# Designing a minibinder against archaeal Gar1

Gar1 is a protein of the H/ACA RNA-protein complex, which converts uridine to pseudouridine in RNA. The target here was an archaeal Gar1 sequence, possibly a single domain of the protein.

Target sequence: MKIGKIISCPGNEIVASLRLSEKSLDIKTAKKLYGKPVFKNSKSRSAIGKISNVIGRVDEPYLVITQPKGKKISLQYKNELINKSIYVKWSEK

The starting design was a minibinder of 94 residues.

Starting sequence: SEYLELLEENKDNIPPEIFEIAKEIIEKSEEPYELELEGKDGDKIKNYFFEVKDKKLKEKGYEGVNLTVDKNGKLSRLSMTRKGEPPEQFVLNQ

Folding the sequences together gives this model.
């Protein structure tokens, strides 16, 4: 499920907007994403990180995404991530 | 307020201009929006969002500030939201 787009990679973190076109996921839906792994596309099996915070306005929340402890994000990789859509594996149950 | 105490405890770890803006936002705000985030493994944080209502601050582009508090009650992050810009992050964990 596409949930948003990477807008910045400060330090060793990834920040994503939940705004797709003119709509954004609401804060309560964003809360349910906490701790979920995030993927670069719907078919990927390799997560780019997990959701470690939800910040910003109630009507325009942002996600903070972090990788496993001790992992650094190279400048080249940050440049590849910016503007990429992000996905979660929504529960099928 | 307890939020101002958390901010003051971390004053030396926050750029002075950001500290003063965050302080003004919190002082002029009503109760923040509280968001408790808890993972399956029991990790837990609280996020307090203080919305800017003050006309002067809005004209400067400020929308709000988040205070992130860890499970021990310590301020671990301050996030500044400006209109049309990615949220700016200040990690305070020691």
């Amino acid at each position: 499920m596409k949930i948003g787009k990477i807008i910045s990679c400060p330090g060793n973190e990834i920040v994503a907007s939940l705004r797709l076109s003119e709509k954004s996921l609401d804060i309560k839906t964003a809360k349910k994403l906490y701790g979920k792994p995030v993927f670069k596309n719907s078919k990927s099996r390799s997560a780019i990180g997990k959701i470690s915070n939800v910040i910003g306005r109630v009507d325009e929340p942002y996600l903070v995404i972090t990788q496993p402890k001790g992992k650094k994000i190279s400048l080249q990789y940050k440049n590849e991530l910016i503007n990429k859509s992000i996905y979660v594996k929504w529960s099928e149950k | 307020s307890e939020y101002l105490e958390l901010l003051e405890e971390n004053k030396d770890n926050i750029p002075p201009e950001i500290f003063e803006i965050a302080k003004e936002i919190i002082e002029k705000s009503e109760e923040p929006y509280e968001l408790e985030l808890e993972g399956k493994d029991g990790d837990k944080i609280k996020n307090y969002f203080f919305e800017v209502k003050d006309k002067k601050l809005k004209e400067k582009g400020y929308e709000g500030v988040n205070l992130t508090v860890d499970k021990n009650g310590k301020l671990s992050r301050l996030s500044m939201t400006r209109k049309g810009e990615p949220p700016e992050q200040f990690v305070l964990n020691q």

The site centred on the target's strand from Ser52 to Ile55 and the following loop, Gly56 to Val58. Around these lay the helical residues Ile27 and Lys31, the loop residue Tyr34, and a surface including Pro10, Glu13, Tyr62 and Val64. The binder met this site mainly through its strands.

All structures and binding effects described here were predictions from computer-built interfaces, not measurements. Each variant was made from the current lead, the best design up to that point.

## Leucine 35 to methionine, arginine 82 to lysine and glutamine 89 to histidine

With these three replacements, the modelled interface improved, and the variant became the current lead. In the binder's first strand, Met35 kept leucine's contacts with the target's Ile27, Lys31 and Val54. Position 82, in the fourth strand, had no lasting contact before or after.

In the fifth strand, Gln89 had only grazed Gar1, whereas His89 lay against its Pro10, Glu13 and Val64 and hydrogen-bonded to Glu13. The binder's Val91 also reached Glu13. These contacts may have helped, but no single replacement could be credited.

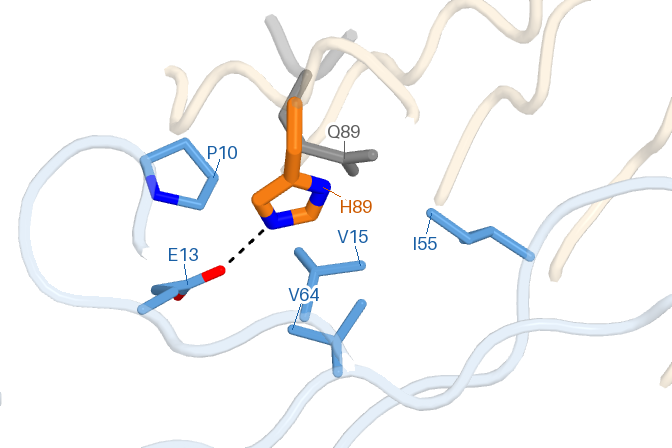
Glutamine 89 to histidine, with the old side chain gray, the new one orange, and the target's Pro10, Glu13, Val15, Ile55 and Val64 blue. Each close-up shows one of several predicted models, with close polar atoms joined by dashes; the text counts only contacts that most of the models share.

## Tyrosine 33 to methionine

Predicted affinity decreased sharply with methionine at position 33. The first-strand tyrosine had rested against the target's Ile27 and Val58, and the variant could not be placed reliably on Gar1. A flexible chain may have been a poor substitute for a broad ring against these branched side chains.

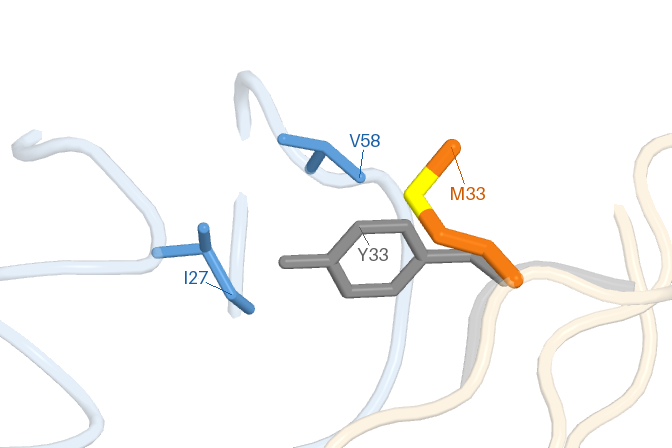
Tyrosine 33 to methionine, superimposed on the earlier design's pose, beside the target's Ile27 and Val58.

## Lysine 40 to glutamate

Glutamate at position 40 increased predicted affinity and was carried forward. Neither side chain in this binder loop held a steady contact with Gar1, so direct contacts did not explain the gain. Elsewhere, the binder's Glu63 was no longer close to the like charge of the target's Glu60. Added negative charge might also have suited this lysine-rich target.

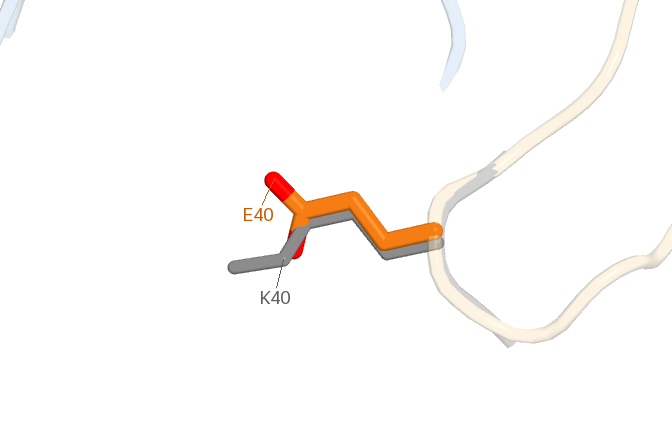
Lysine 40 to glutamate, with no target residue near enough to draw.

## Phenylalanine 49 to aspartate

The modelled interface deteriorated greatly with aspartate at position 49. From the second strand, Phe49 had covered the target's Gly56 and Arg57. Asp49 and the binder's Glu51 formed salt bridges with Arg57, but Glu63 lost its own, and Asp43 lost its hydrogen bond to the target's Tyr34. The new charge pairs apparently could not replace a flat ring lying against the loop.

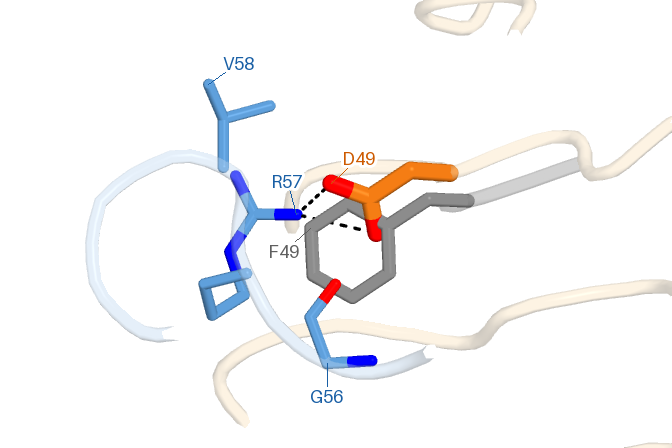
Phenylalanine 49 to aspartate, near the target's Gly56, Arg57 and Val58.

## Asparagine 47 to leucine

Leucine at position 47 left predicted affinity about unchanged and was not retained. Asn47, in the second strand, had hydrogen-bonded to the target's Asn53 and the backbone of Val54. Leucine made a nonpolar contact with Val54 instead. Elsewhere on the binder, Glu36 and Phe49 gained contacts while Leu37 and Asp43 lost some, suggesting a roughly even trade.

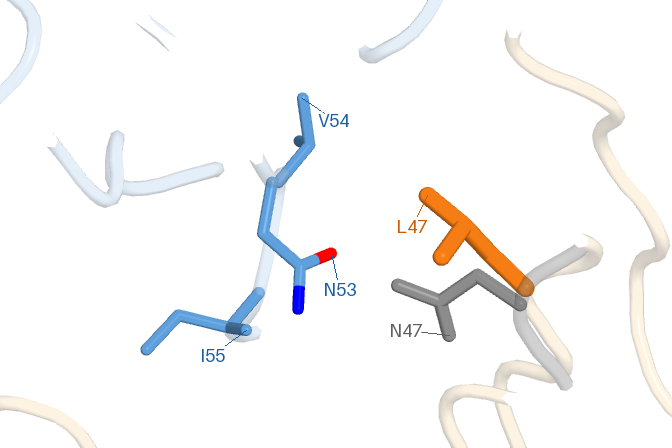
Asparagine 47 to leucine, beside the target's Asn53, Val54 and Ile55.

## Glutamate 63 to glutamine

The Gln63 variant was less likely to bind, by the model. This third-strand residue still touched the target's Arg57 and gained a hydrogen bond to Glu60, but the neutral amide could not keep the salt bridge to Arg57. That charge pair was probably worth more than the new contacts.

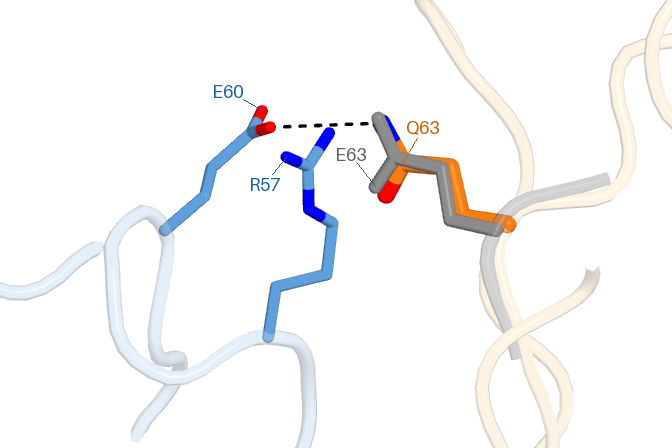
Glutamate 63 to glutamine, with the target's Arg57 and Glu60.

## Methionine 35 to glutamate

Glutamate at position 35 brought a large decrease in predicted affinity. It formed a salt bridge with the target's Lys31 but gave up methionine's contacts with Ile27 and Val54, while the binder's His89 lost packing against Pro10 and Glu13. Carboxylates are costly to remove from water, which likely made glutamate a poor match for this largely nonpolar patch.

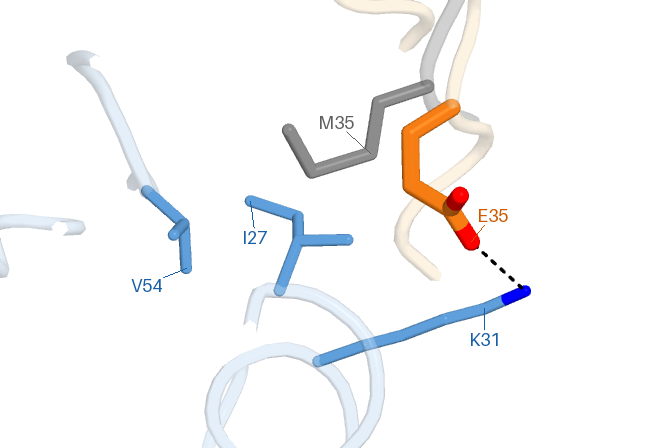
Methionine 35 to glutamate, among the target's Ile27, Lys31 and Val54.

## Asparagine 47 to glutamine

Lengthening Asn47 to glutamine made the design much less likely to bind, by the model. The hydrogen bond to the target's Val54 backbone survived, the one to Asn53 disappeared, and the binder's Glu63 again approached Glu60. Leucine had lost both bonds at no evident cost, so the missing bond was not a sufficient explanation. The longer polar side chain may have fitted poorly.

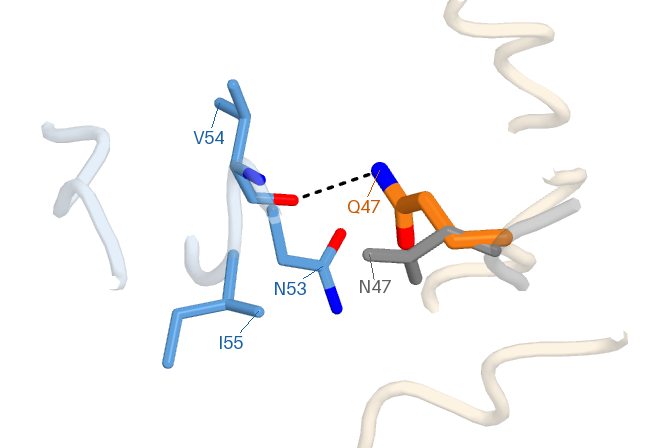
Asparagine 47 to glutamine, facing the target's Asn53, Val54 and Ile55.

## Asparagine 66 to phenylalanine

With phenylalanine at position 66, the modelled interface deteriorated severely. Asn66, in the third strand, had sat against the target's Ile55 and hydrogen-bonded to the Gly56 backbone. No dependable arrangement emerged for the variant. The ring could not supply that bond and may have been too bulky.

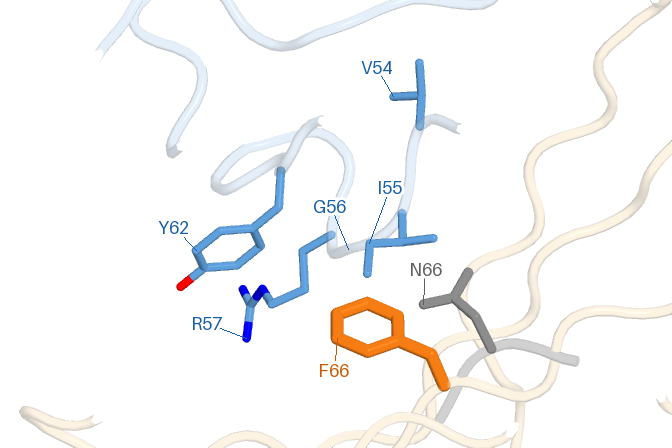
Asparagine 66 to phenylalanine, with target residues including Ile55, Gly56 and Tyr62.

## Proline 87 to glycine

Predicted affinity decreased when glycine replaced Pro87. This loop proline had nestled against the target's Val15, Ile55 and Tyr62, whereas glycine merely brushed Pro10. The binder's Glu63 also lost its hold on Arg57. Removing the ring probably cost both nonpolar contact and loop rigidity.

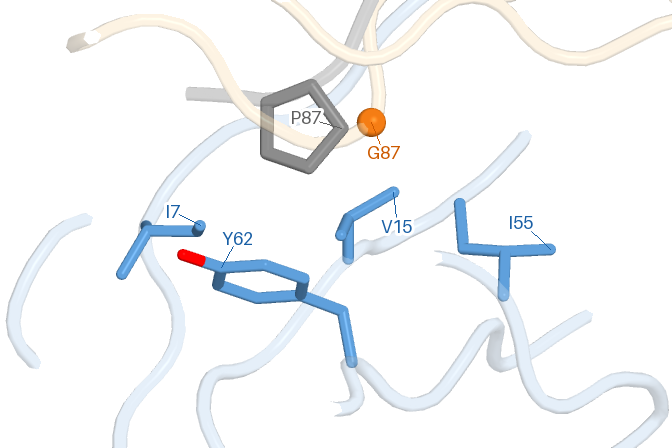
Proline 87 to glycine, near the target's Ile7, Val15, Ile55 and Tyr62.

## Arginine 77 to methionine

Methionine at position 77 made binding less likely, by the model. The fourth-strand arginine had formed a salt bridge with the target's Glu13, while methionine only skimmed Asn53 and Ile55. The binder's His89 also lost contact with Val64. The replacement seemingly surrendered a charge pair for too little packing.

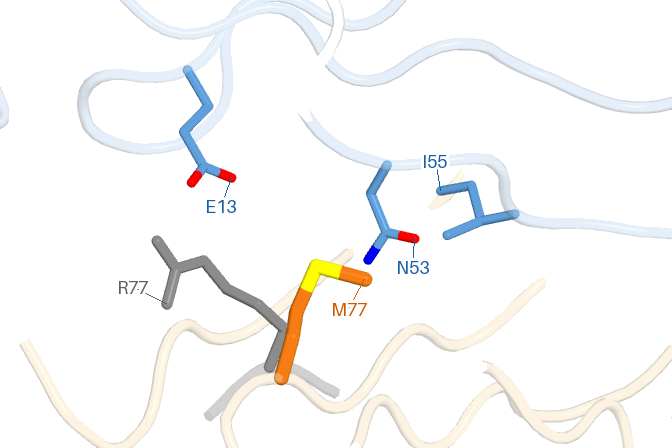
Arginine 77 to methionine, with the target's Glu13, Asn53 and Ile55.

## Tyrosine 33 to aspartate, isoleucine 45 to glutamine and glutamate 63 to aspartate

The modelled interface deteriorated under these three replacements. Asp33 still touched the target's Val58. In the second strand, Ile45 had leaned on the target's Tyr34 and Asn53, and Gln45 hydrogen-bonded to both and to the Ser52 backbone. Asp63 kept the salt bridge to Arg57 without the packing, and the binder's Ser79 and Pro87 parted from Ile55. Lost packing may have outweighed the added bonds, though the individual effects could not be separated.

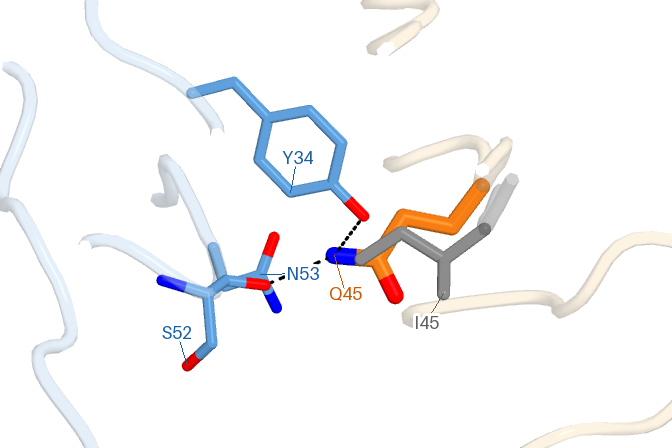
Isoleucine 45 to glutamine, beside the target's Tyr34, Ser52 and Asn53.

## Glutamate 63 to aspartate

On its own, aspartate at position 63 decreased predicted affinity. It retained both packing and the salt bridge with the target's Arg57, so its own contacts did not explain the result. The shorter side chain may have shifted the binder, whose Glu51 now paired with Arg57 while Val91 left the target's Glu13.

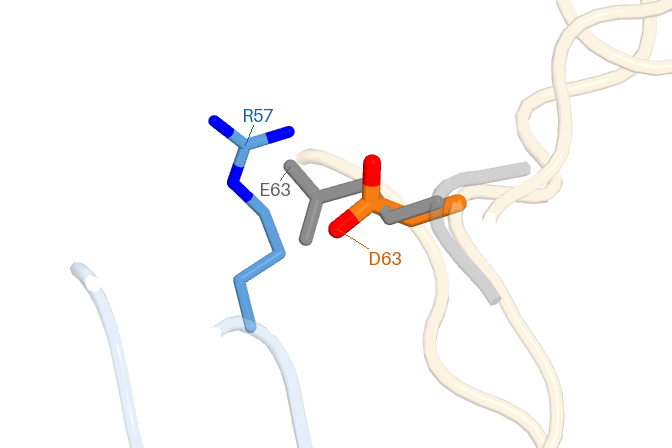
Glutamate 63 to aspartate, next to the target's Arg57.

## Methionine 35 to glutamine

By the model, the Gln35 variant was far less likely to bind. Methionine had contacted the target's Ile27, Lys31 and Val54, and with glutamine the binder's placement became uncertain. Since glutamine is uncharged, this result and that for glutamate together pointed to polarity as the likely problem.

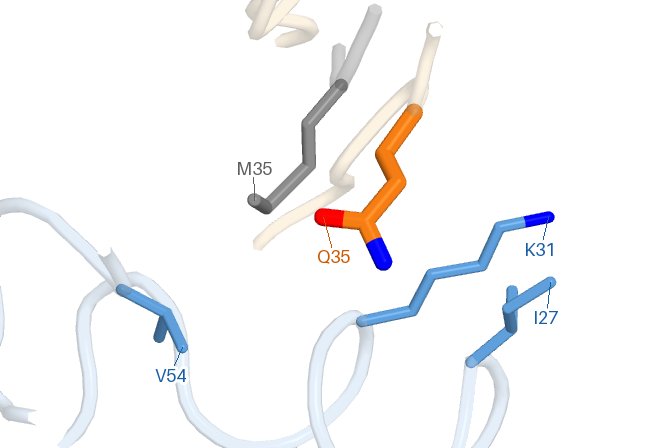
Methionine 35 to glutamine, with the target's Ile27, Lys31 and Val54.

## Tyrosine 33 to phenylalanine, glutamate 63 to isoleucine and asparagine 66 to tyrosine

Together, these replacements decreased predicted affinity steeply. The original residues had engaged the target from Ile55 to Val58, and the variant yielded no trustworthy complex. Isoleucine could not form a salt bridge with Arg57, and tyrosine again put a large ring at position 66. Either could have contributed, as could the change at position 33.

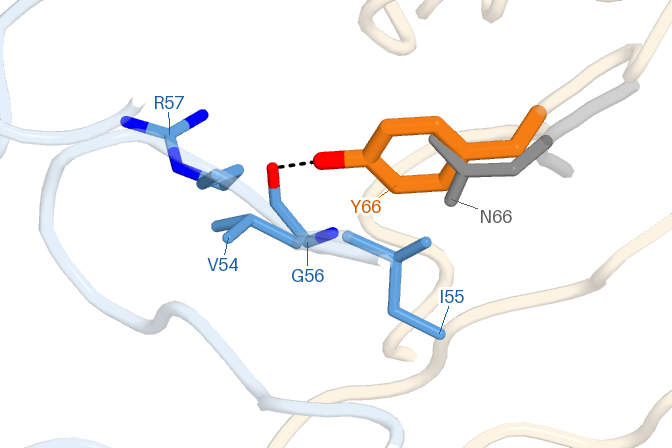
Asparagine 66 to tyrosine, with the target's Val54, Ile55, Gly56 and Arg57.

## Histidine 89 to tyrosine

Tyrosine at position 89 improved the modelled interface, making this variant the current lead. It kept histidine's packing against the target's Pro10, Glu13 and Val64, added Ile55, and hydrogen-bonded to Asn53 instead of Glu13. The larger ring and its hydroxyl plausibly spanned the site better. The gain came although the binder's Arg77 lost its salt bridge, Ile45 left Asn53, and Glu63 again neared Glu60.

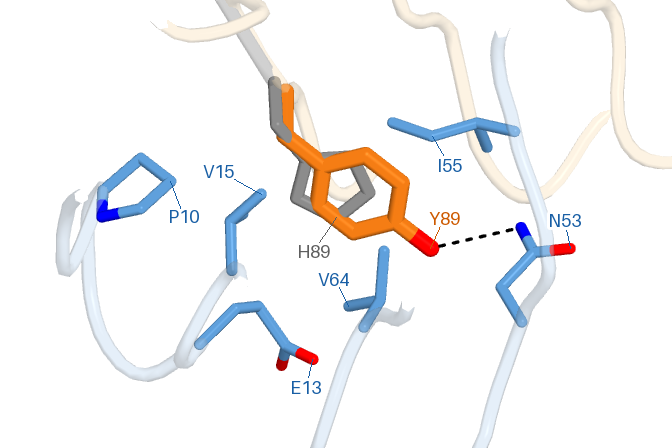
Histidine 89 to tyrosine, among the target's Pro10, Glu13, Val15, Asn53, Ile55 and Val64.

## The final design and what Gar1 wants from a binder

The Tyr89 variant was the best overall, also carrying Met35, Glu40 and Lys82. Its interface was modelled with confidence, and its predicted affinity was far above that of the starting design.

Final sequence: SEYLELLEENKDNIPPEIFEIAKEIIEKSEEPYEMELEGEDGDKIKNYFFEVKDKKLKEKGYEGVNLTVDKNGKLSRLSMTKKGEPPEYFVLNQ

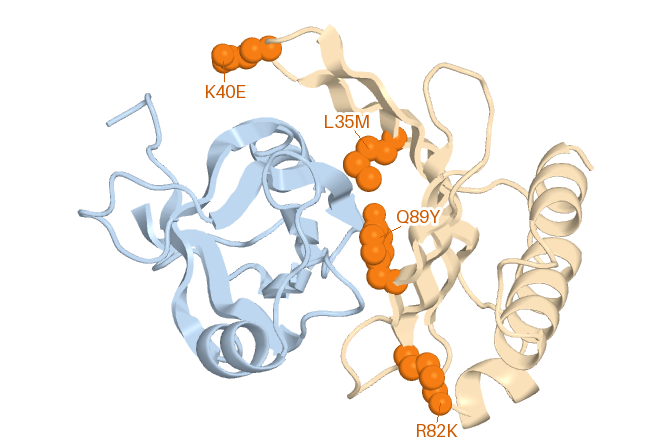
The final complex, with the target pale blue, the binder pale orange, and side chains that differ from the start as orange spheres.

The predictions favored nonpolar and aromatic binder side chains across the site: methionine at 35 against the target's Ile27, Lys31 and Val54, tyrosine at 33 by Val58, phenylalanine at 49 over Gly56 and Arg57, and proline at 87 against Ile55 and Tyr62. At 89 they preferred tyrosine, which combined packing with a hydrogen bond.

Near the target's backbone they favored a small asparagine at binder position 66, and accepted asparagine or leucine at 47. Among charges, they preferred glutamate at 63 beside Arg57 and at 40 outside the interface. Arginine did better than methionine at 77, although its salt bridge was absent from the final model.

The predictions disfavored polar residues at 35, methionine at 33, glutamine at 47, large rings at 66 and glycine at 87. Above all, trading nonpolar packing for a new salt bridge, at either 35 or 49, greatly decreased predicted affinity.